Biochemist: The target is the bacterial acyl carrier protein of citrate lyase. The site of interest spans several strands and the loops and helices beside them.

Target sequence: MELKKTAVAGTMESSDIMVTVEPRESGGIVLELTSSVMKQYGRRIERVIRETAAELGVEHALICAVDKGALDCTVRARVSAAIFRAAERENITWEVGK

Starting nanobody binder: QVQLVESGGGLVQAGGSLRLACIASGRTSGIIYTAWFRQAPGKEREFVAAILWRGGATYYGESVKGRFTISRDNAKNTVYLQMNRLKPEDTAVYFCAAIVRLGDGTYYSLAIEFWGQGTQVTVSS

The two are predicted to dock like this:
Amino acid sequence: MELKKTAVAGTMESSDIMVTVEPRESGGIVLELTSSVMKQYGRRIERVIRETAAELGVEHALICAVDKGALDCTVRARVSAAIFRAAERENITWEVGK
Amino acid sequence: QVQLVESGGGLVQAGGSLRLACIASGRTSGIIYTAWFRQAPGKEREFVAAILWRGGATYYGESVKGRFTISRDNAKNTVYLQMNRLKPEDTAVYFCAAIVRLGDGTYYSLAIEFWGQGTQVTVSS
């Protein structure tokens, strides 16, 4: 999927994750992550973010995520929404993150 | 690394306005977001507003939408929170936070949160 602009989804509210996706021409997926539960769940949050981006066919991007305790389903939803918005697409499929 | 100093708090009557400032110093080139949070006695810390350093997009907590405005002065590494139509419910310690990238953009780059000391805002009825 071709990303055309920087886009954001989610909030910094409790139980949410704010995800920023910035297009890049090379360098793969670079993830900048902070989380209120980093020690316990940081690896899991990273995995969900990277899997969601890969499933959507994103090859190069800078992804910044500020997690305030989001469930995996919320993480997938926010990453997907940010990616579709960055690609200037409005269709979110149920195949992502289920 | 990044140091944040809040200012502009104080006592104000309901319906009034205050402008908070958050001055960032140190390694500021890595800042991704600057955000405001608040905490009233006996309550959990609440998200107030955030501004994305690149592009300047802004985000607000539901309780402050339409009344508060976050802005940034790039030349001064300063983020402002303009608080209008203040209510007694807005009484809290307001904290500035910065989300800063760590690393050089490798696969395992991390971000970290830096916090200011807080500034008291008190809204009397």
């Amino acid at each position: 999927m071709e990303l055309k602009k920087t886009a954001v989804a989610g909030t910094m509210e409790s139980s949410d994750i704010m995800v920023t996706v910035e297009p890049r021409e090379s360098g793969g997926i670079v993830l900048e992550l902070t989380s209120s539960v980093m020690k316990q769940y940081g690896r899991r949050i990273e995995r969900v973010i990277r899997e969601t981006a890969a499933e959507l066919g994103v090859e190069h991007a800078l992804i910044c995520a500020v997690d305030k305790g989001a469930l995996d389903c919320t993480v997938r939803a926010r990453v997907s929404a940010a990616i579709f918005r960055a690609a200037e697409r409005e269709n979110i499929t149920w195949e992502v993150g289920k | 690394q990044v140091q944040l100093v809040e200012s502009g708090g104080g006592l104000v009557q309901a319906g009034g306005s205050l402008r908070l400032a958050c001055i960032a110093s140190g390694r500021t080139s890595g800042i991704i977001y600057t955000a405001w949070f608040r905490q009233a006695p006996g309550k959990e810390r609440e998200f107030v507003a955030a501004i994305l350093w690149r592009g300047g997009a802004t985000y607000y907590g539901e309780s402050v939408k339409g009344r508060f405005t976050i802005s940034r002065d790039n030349a001064k590494n300063t983020v402002y929170l303009q608080m209008n139509r203040l209510k007694p419910e807005d009484t809290a310690v307001y904290f500035c936070a910065a989300i800063v990238r760590l690393g050089d953009g490798t696969y395992y780059s991390l971000a970290i949160e830096f916090w200011g000391q807080g500034t008291q805002v008190t809204v009397s009825s």

Structural biologist: Every structure and outcome here is computed, so each verdict reflects a predicted interface rather than a measurement.

Biochemist: Take Y to H at position 33 and E to D at position 113 of the binder. Are they worth keeping for predicted binding?

Structural biologist: No, predicted binding declines. Neither this candidate nor the starting design has a reliable placement on the target, so contacts cannot explain these CDR1 and CDR3 edits. The start remains the parent sequence, the best so far, on which each candidate builds.

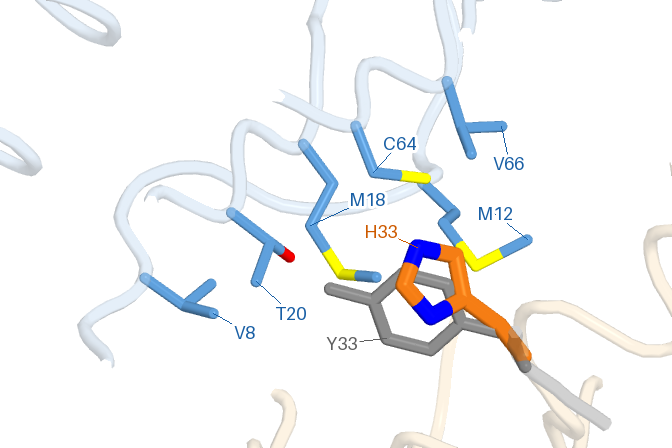
Y to H at position 33, with the old side chain gray, the new one orange and target residues, including M12, M18 and T20, blue. In every panel, a dashed line is a polar contact in that particular model; only those that persist from model to model count as bonds in the text.

Biochemist: Would S to T at position 109 with I to K at position 112 disrupt modelled binding?

Structural biologist: No, they enhance it, and both are kept. A credible pose emerges, with CDR3's T109 against target E32 and forming backbone hydrogen bonds to target L31 and L33, much as neighbouring strands pair. Binder K112 only grazes target T34, but neither edit can be credited alone.

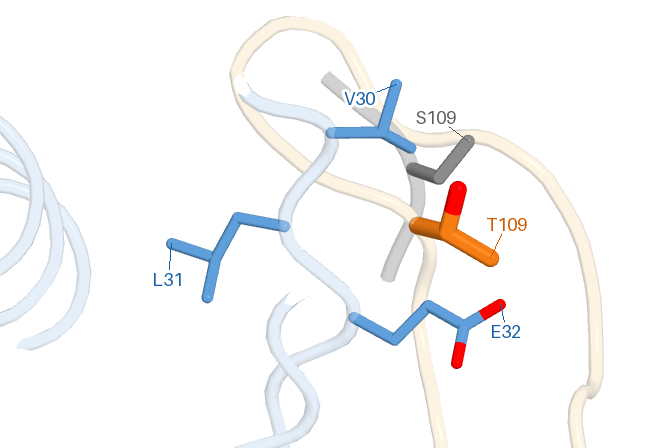
S to T at position 109, with target V30, L31 and E32.

Biochemist: Before I order Y to N at position 59 with Y to G at position 107, are they expected to hurt binding?

Structural biologist: No, they are predicted to help, and both carry forward. In CDR2, Y59 lies against target A7 and V8 and hydrogen-bonds to the target's T6 backbone; N59 instead bonds to its G10 backbone and touches its M18. In CDR3, glycine gives up tyrosine's contacts with target R43, E46 and R50. Binder Y33, A35 and A50 gain contacts, so a shifted fit may outweigh that loss.

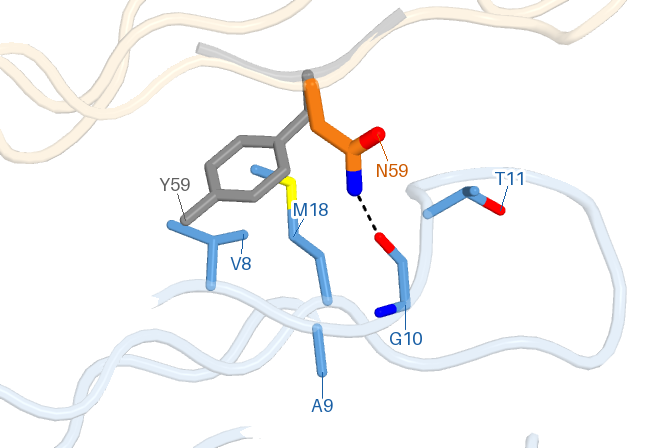
Y to N at position 59, with the old binder laid onto the new pose beside target V8, G10 and M18.

Biochemist: Claim: N to D at position 59 leaves predicted binding about equal. True or false?

Structural biologist: False; it is far worse, and N59 stays. The candidate has no dependable pose. Aspartate adds a negative charge and lacks asparagine's side-chain donor, which may cost the hydrogen bond to target G10.

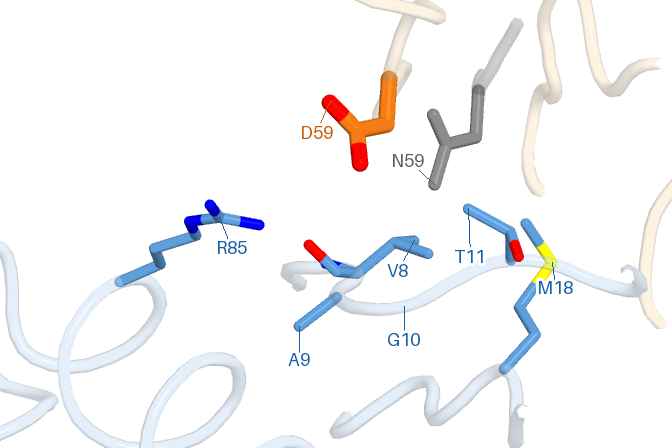
N to D at position 59, with target G10, M18 and R85.

Biochemist: Would the predictions justify keeping Y to R at position 33 with I to Y at position 99?

Structural biologist: No, computed binding falls sharply and the placement becomes uncertain. In the parent sequence, Y33 covers target M12, M18, T20, C64 and V66, and CDR3's I99 also meets that valine. This largely nonpolar patch may reject the charge, the added bulk or both.

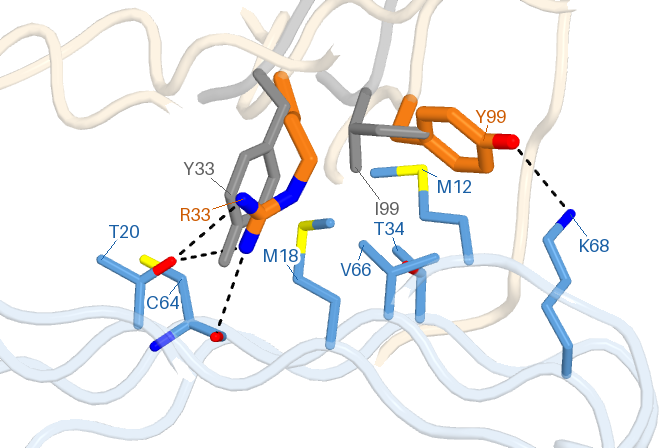
Y to R at position 33 and I to Y at position 99, with target M12, M18 and V66.

Biochemist: Would A to R at position 35 disrupt predicted binding?

Structural biologist: Yes, severely, leaving no trustworthy pose. This CDR1 alanine rests against target M12, where a long, charged side chain probably finds neither room nor a partner.

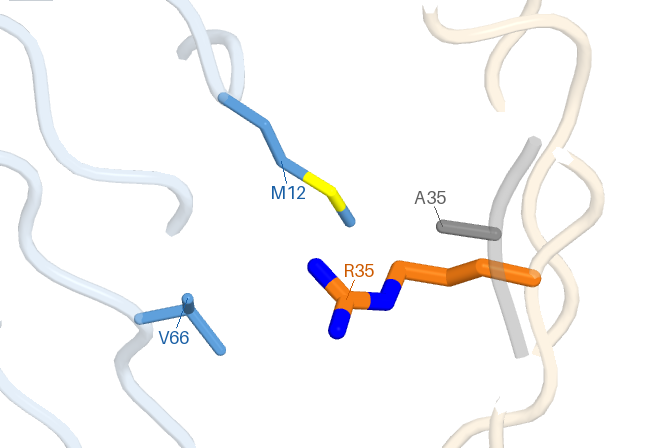
A to R at position 35, with target M12 and V66.

Biochemist: Before Y to V at position 33 and T to W at position 109 go on the order sheet, do they hurt?

Structural biologist: Yes, modelled binding suffers. Of tyrosine's target partners, V33 retains only M18. Binder W109 reaches target M38, but both it and binder A111 lose backbone hydrogen bonds to target L33. Disturbed pairing is a plausible cause, though the edits cannot be separated.

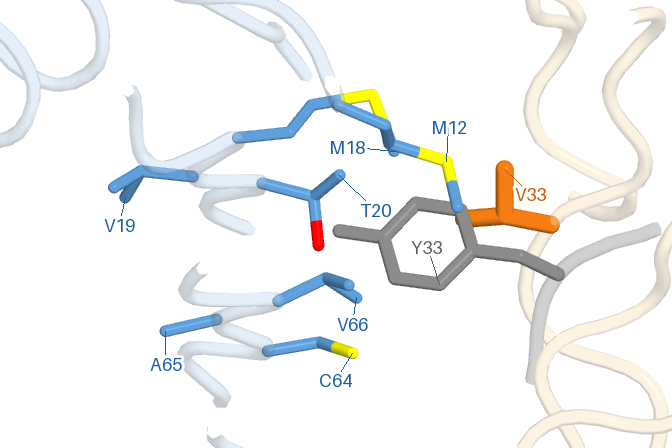
Y to V at position 33, with target M12, M18, T20 and C64.

Biochemist: Claim: with L to M at position 52 and G to Y at position 107, expected binding matches the parent sequence. True?

Structural biologist: False; the candidate is predicted to bind better and becomes the parent sequence. In CDR2, flexible M52 keeps leucine's contact with target T20 and adds target C64. The restored Y107 makes a backbone hydrogen bond to target R50, where glycine has no lasting contact. Either edit could be responsible.

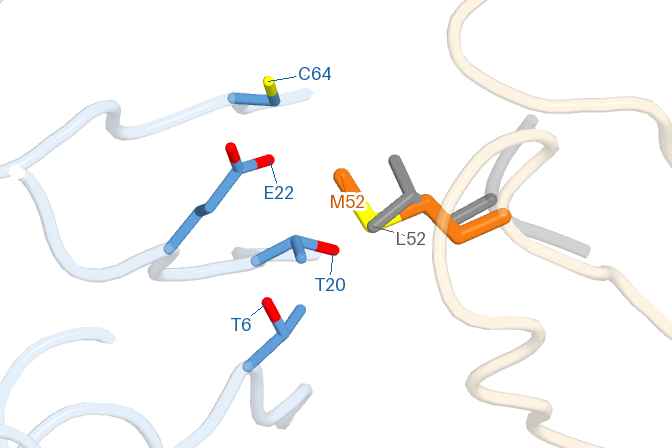
L to M at position 52, with target T20, E22 and C64.

Biochemist: If E to M at position 113 were adopted, would it be worth keeping?

Structural biologist: Yes, predicted binding improves, and it carries forward. A salt bridge to target K68 gives way to packing against that lysine, whose long hydrocarbon stem can suit methionine. Binder I99, Y107 and Y108 also gain contacts with target M12, R43 and G42, respectively. Better packing may repay the lost charge pair.

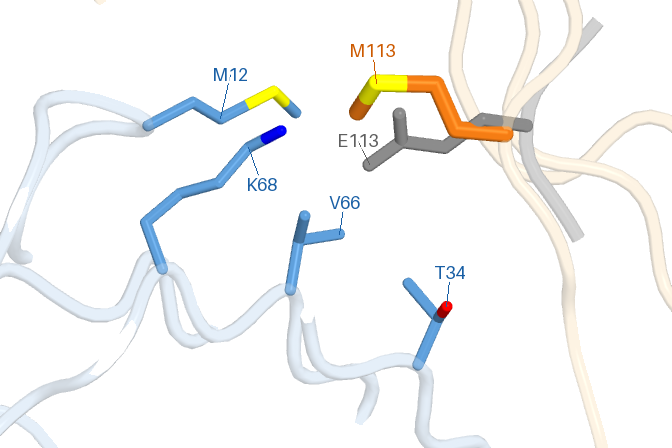
E to M at position 113, with target M12, V66 and K68.

Biochemist: Would T to V at position 109 disrupt computed binding?

Structural biologist: Yes, it weakens. Valine preserves the backbone bonds to target L31 and L33 and the contact with target E32, although binder Y108 loses touch with target G42. The two side chains are similar in shape, so threonine's polarity may matter beside the glutamate.

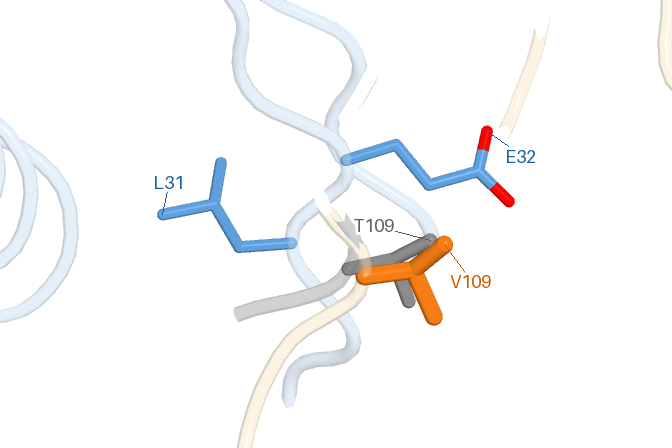
T to V at position 109, with target L31 and E32.

Biochemist: Before I order T to I at position 109, does it hurt?

Structural biologist: Yes, predicted binding suffers, so T109 stays. The same contacts persist, and binder A111 even gains one with target T34. They don't explain the decline, though it again fits a preference for a small polar side chain.

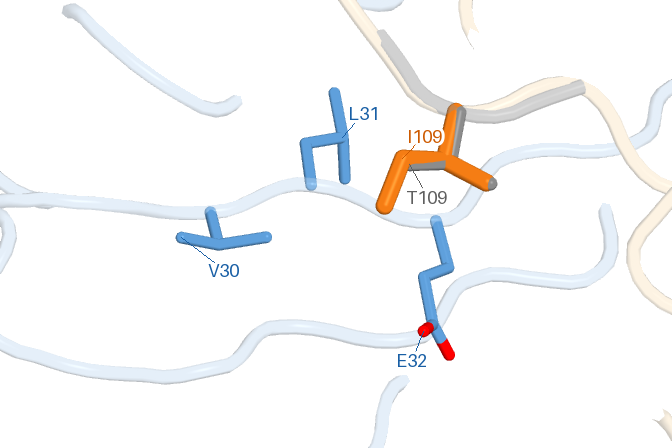
T to I at position 109, with target V30, L31 and E32.

Biochemist: Claim: Y to F at position 33 makes little difference to modelled binding. True or false?

Structural biologist: False; it is far worse. Phenylalanine still meets target M12, M18, T20 and V66, but loses the hydrogen bonds to target T20 and the C64 backbone. Binder A35 and I99 also come away from target M12. Perhaps a large ring sits poorly here without a hydroxyl to anchor it.

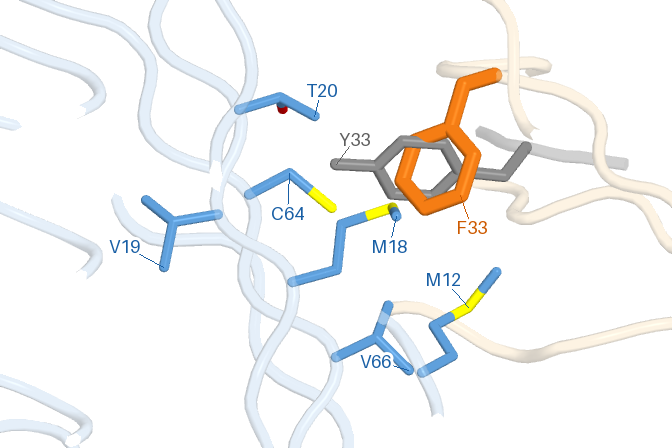
Y to F at position 33, with target M12, T20 and C64.

Biochemist: Would I to L at position 99 be worth adopting?

Structural biologist: No, expected binding drops steeply, with no reliable pose. Binder I99 fits against target M12 and V66. Leucine has the same size but branches farther from the backbone, suggesting that shape matters as well as hydrophobicity.

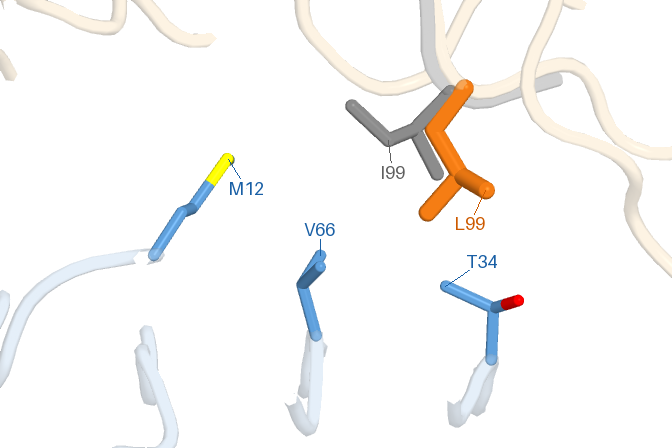
I to L at position 99, with the candidate laid onto the earlier pose beside target M12, T34 and V66.

Biochemist: Would R to K at position 54 disrupt predicted binding?

Structural biologist: Yes, greatly. CDR2's R54 forms a salt bridge with target E22, whereas lysine finds no consistent partner. Binder Y107 and Y108 lose contacts too. Charge alone seems insufficient; arginine's reach and broad hydrogen-bonding group may be needed.

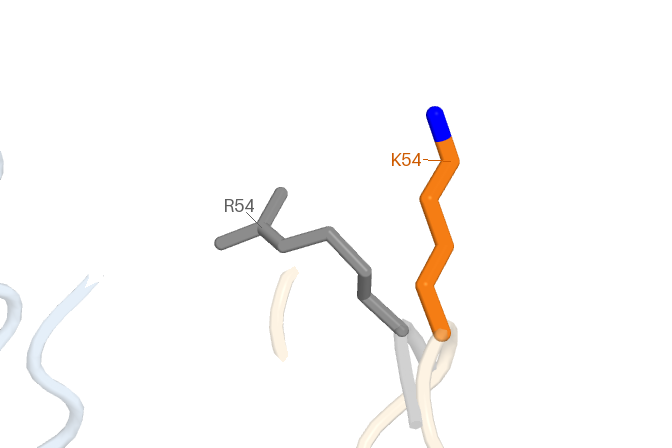
R to K at position 54, with no target residue close enough to draw.

Biochemist: Before I list A to V at position 111 for ordering, does it hurt?

Structural biologist: Yes, computed binding suffers badly, and the parent sequence stands. CDR3's A111 uses its backbone to hydrogen-bond with target L33 and T34. Valine trades those bonds for packing against target E32 and T34, while binder Y33 and A35 lose contacts. Its branches may hold the backbones apart.

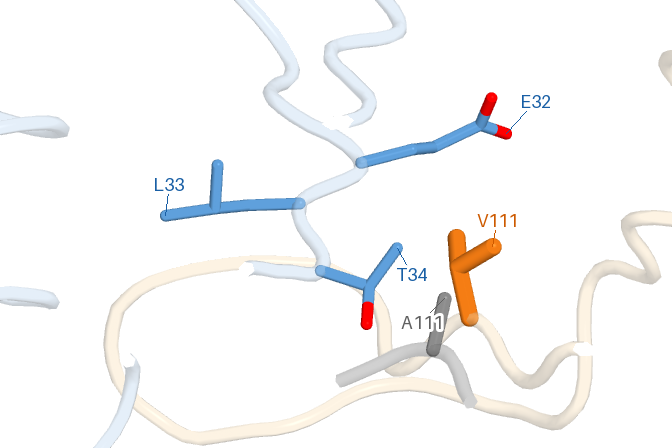
A to V at position 111, with target E32, L33 and T34.

Biochemist: Claim: G to Y at position 105 leaves expected binding about the same. True or false?

Structural biologist: False; it is predicted to improve, and the edit is kept. Neither residue at this CDR3 position holds a steady contact with the target. Binder L110 gains target M38 while binder Y108 loses target G42, so the effect may come indirectly through loop shape.

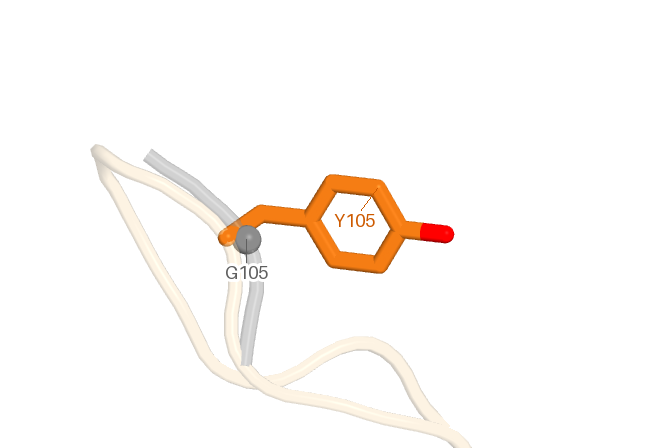
G to Y at position 105, with no target residue near enough to show.

Biochemist: If Y to L at position 33 were adopted, would it be worth keeping?

Structural biologist: Yes, modelled binding improves, and it stays. Leucine keeps only the contact with target M12, giving up tyrosine's hydrogen bonds and wider packing, while binder I99 gains target T34. The contacts don't readily explain the improvement. Those hydrogen bonds are apparently dispensable, and leucine may fit in a way that rigid phenylalanine does not.

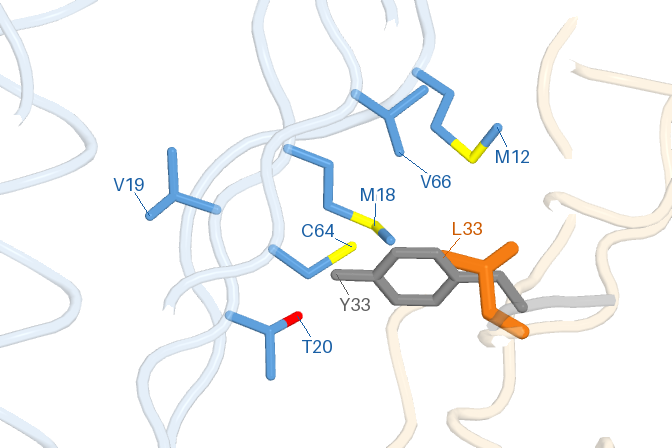
Y to L at position 33, with target M12, T20, C64 and V66.

Biochemist: Which design is best overall?

Structural biologist: That last candidate, with a confidently modelled interface and far better predicted binding than the start. It carries L33, M52, N59, Y105, T109, K112 and M113, with the original Y107 restored.

Final sequence: QVQLVESGGGLVQAGGSLRLACIASGRTSGIILTAWFRQAPGKEREFVAAIMWRGGATNYGESVKGRFTISRDNAKNTVYLQMNRLKPEDTAVYFCAAIVRLGDYTYYTLAKMFWGQGTQVTVSS

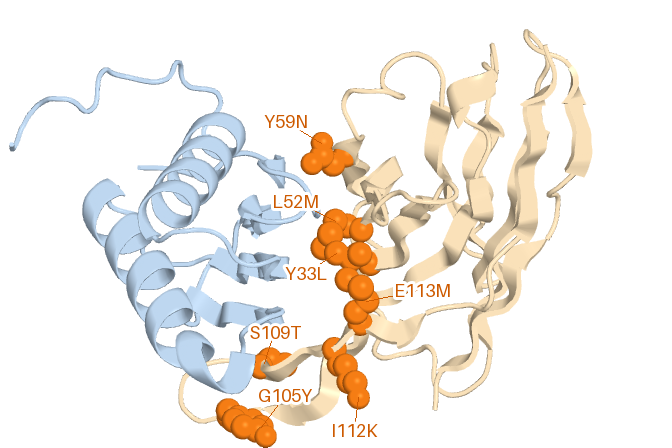
The whole final complex, with the target pale blue, the binder pale orange and side chains that differ from the start as orange spheres.

Biochemist: So what does this target want from a binder?

Structural biologist: The predictions favor closely fitted nonpolar side chains over its methionine-rich patch. Binder L33, A35 and framework F37 and F47 gather around target M12, while binder A50, M52 and I99 meet target M18, C64 and V66, respectively. Against target K68, methionine at binder position 113 is preferred to glutamate.

They also favor backbone pairing along target L31 to T34, through polar T109 and small A111 in the binder, with its Y107, Y108 and L110 resting on the helical part of the site. Polar contacts complete the interface: binder N59 with the target's G10 backbone, binder R54 with target E22, and binder R101 with target E32, although R101, like the framework residues, is never varied.

They disfavor arginine at binder position 35, aspartate at 59, valine at 111 and nonpolar replacements at 109. Even conservative edits fare badly in the models, namely phenylalanine at 33, lysine at 54 and leucine at 99, so exact side-chain shape appears to matter as much as chemical class.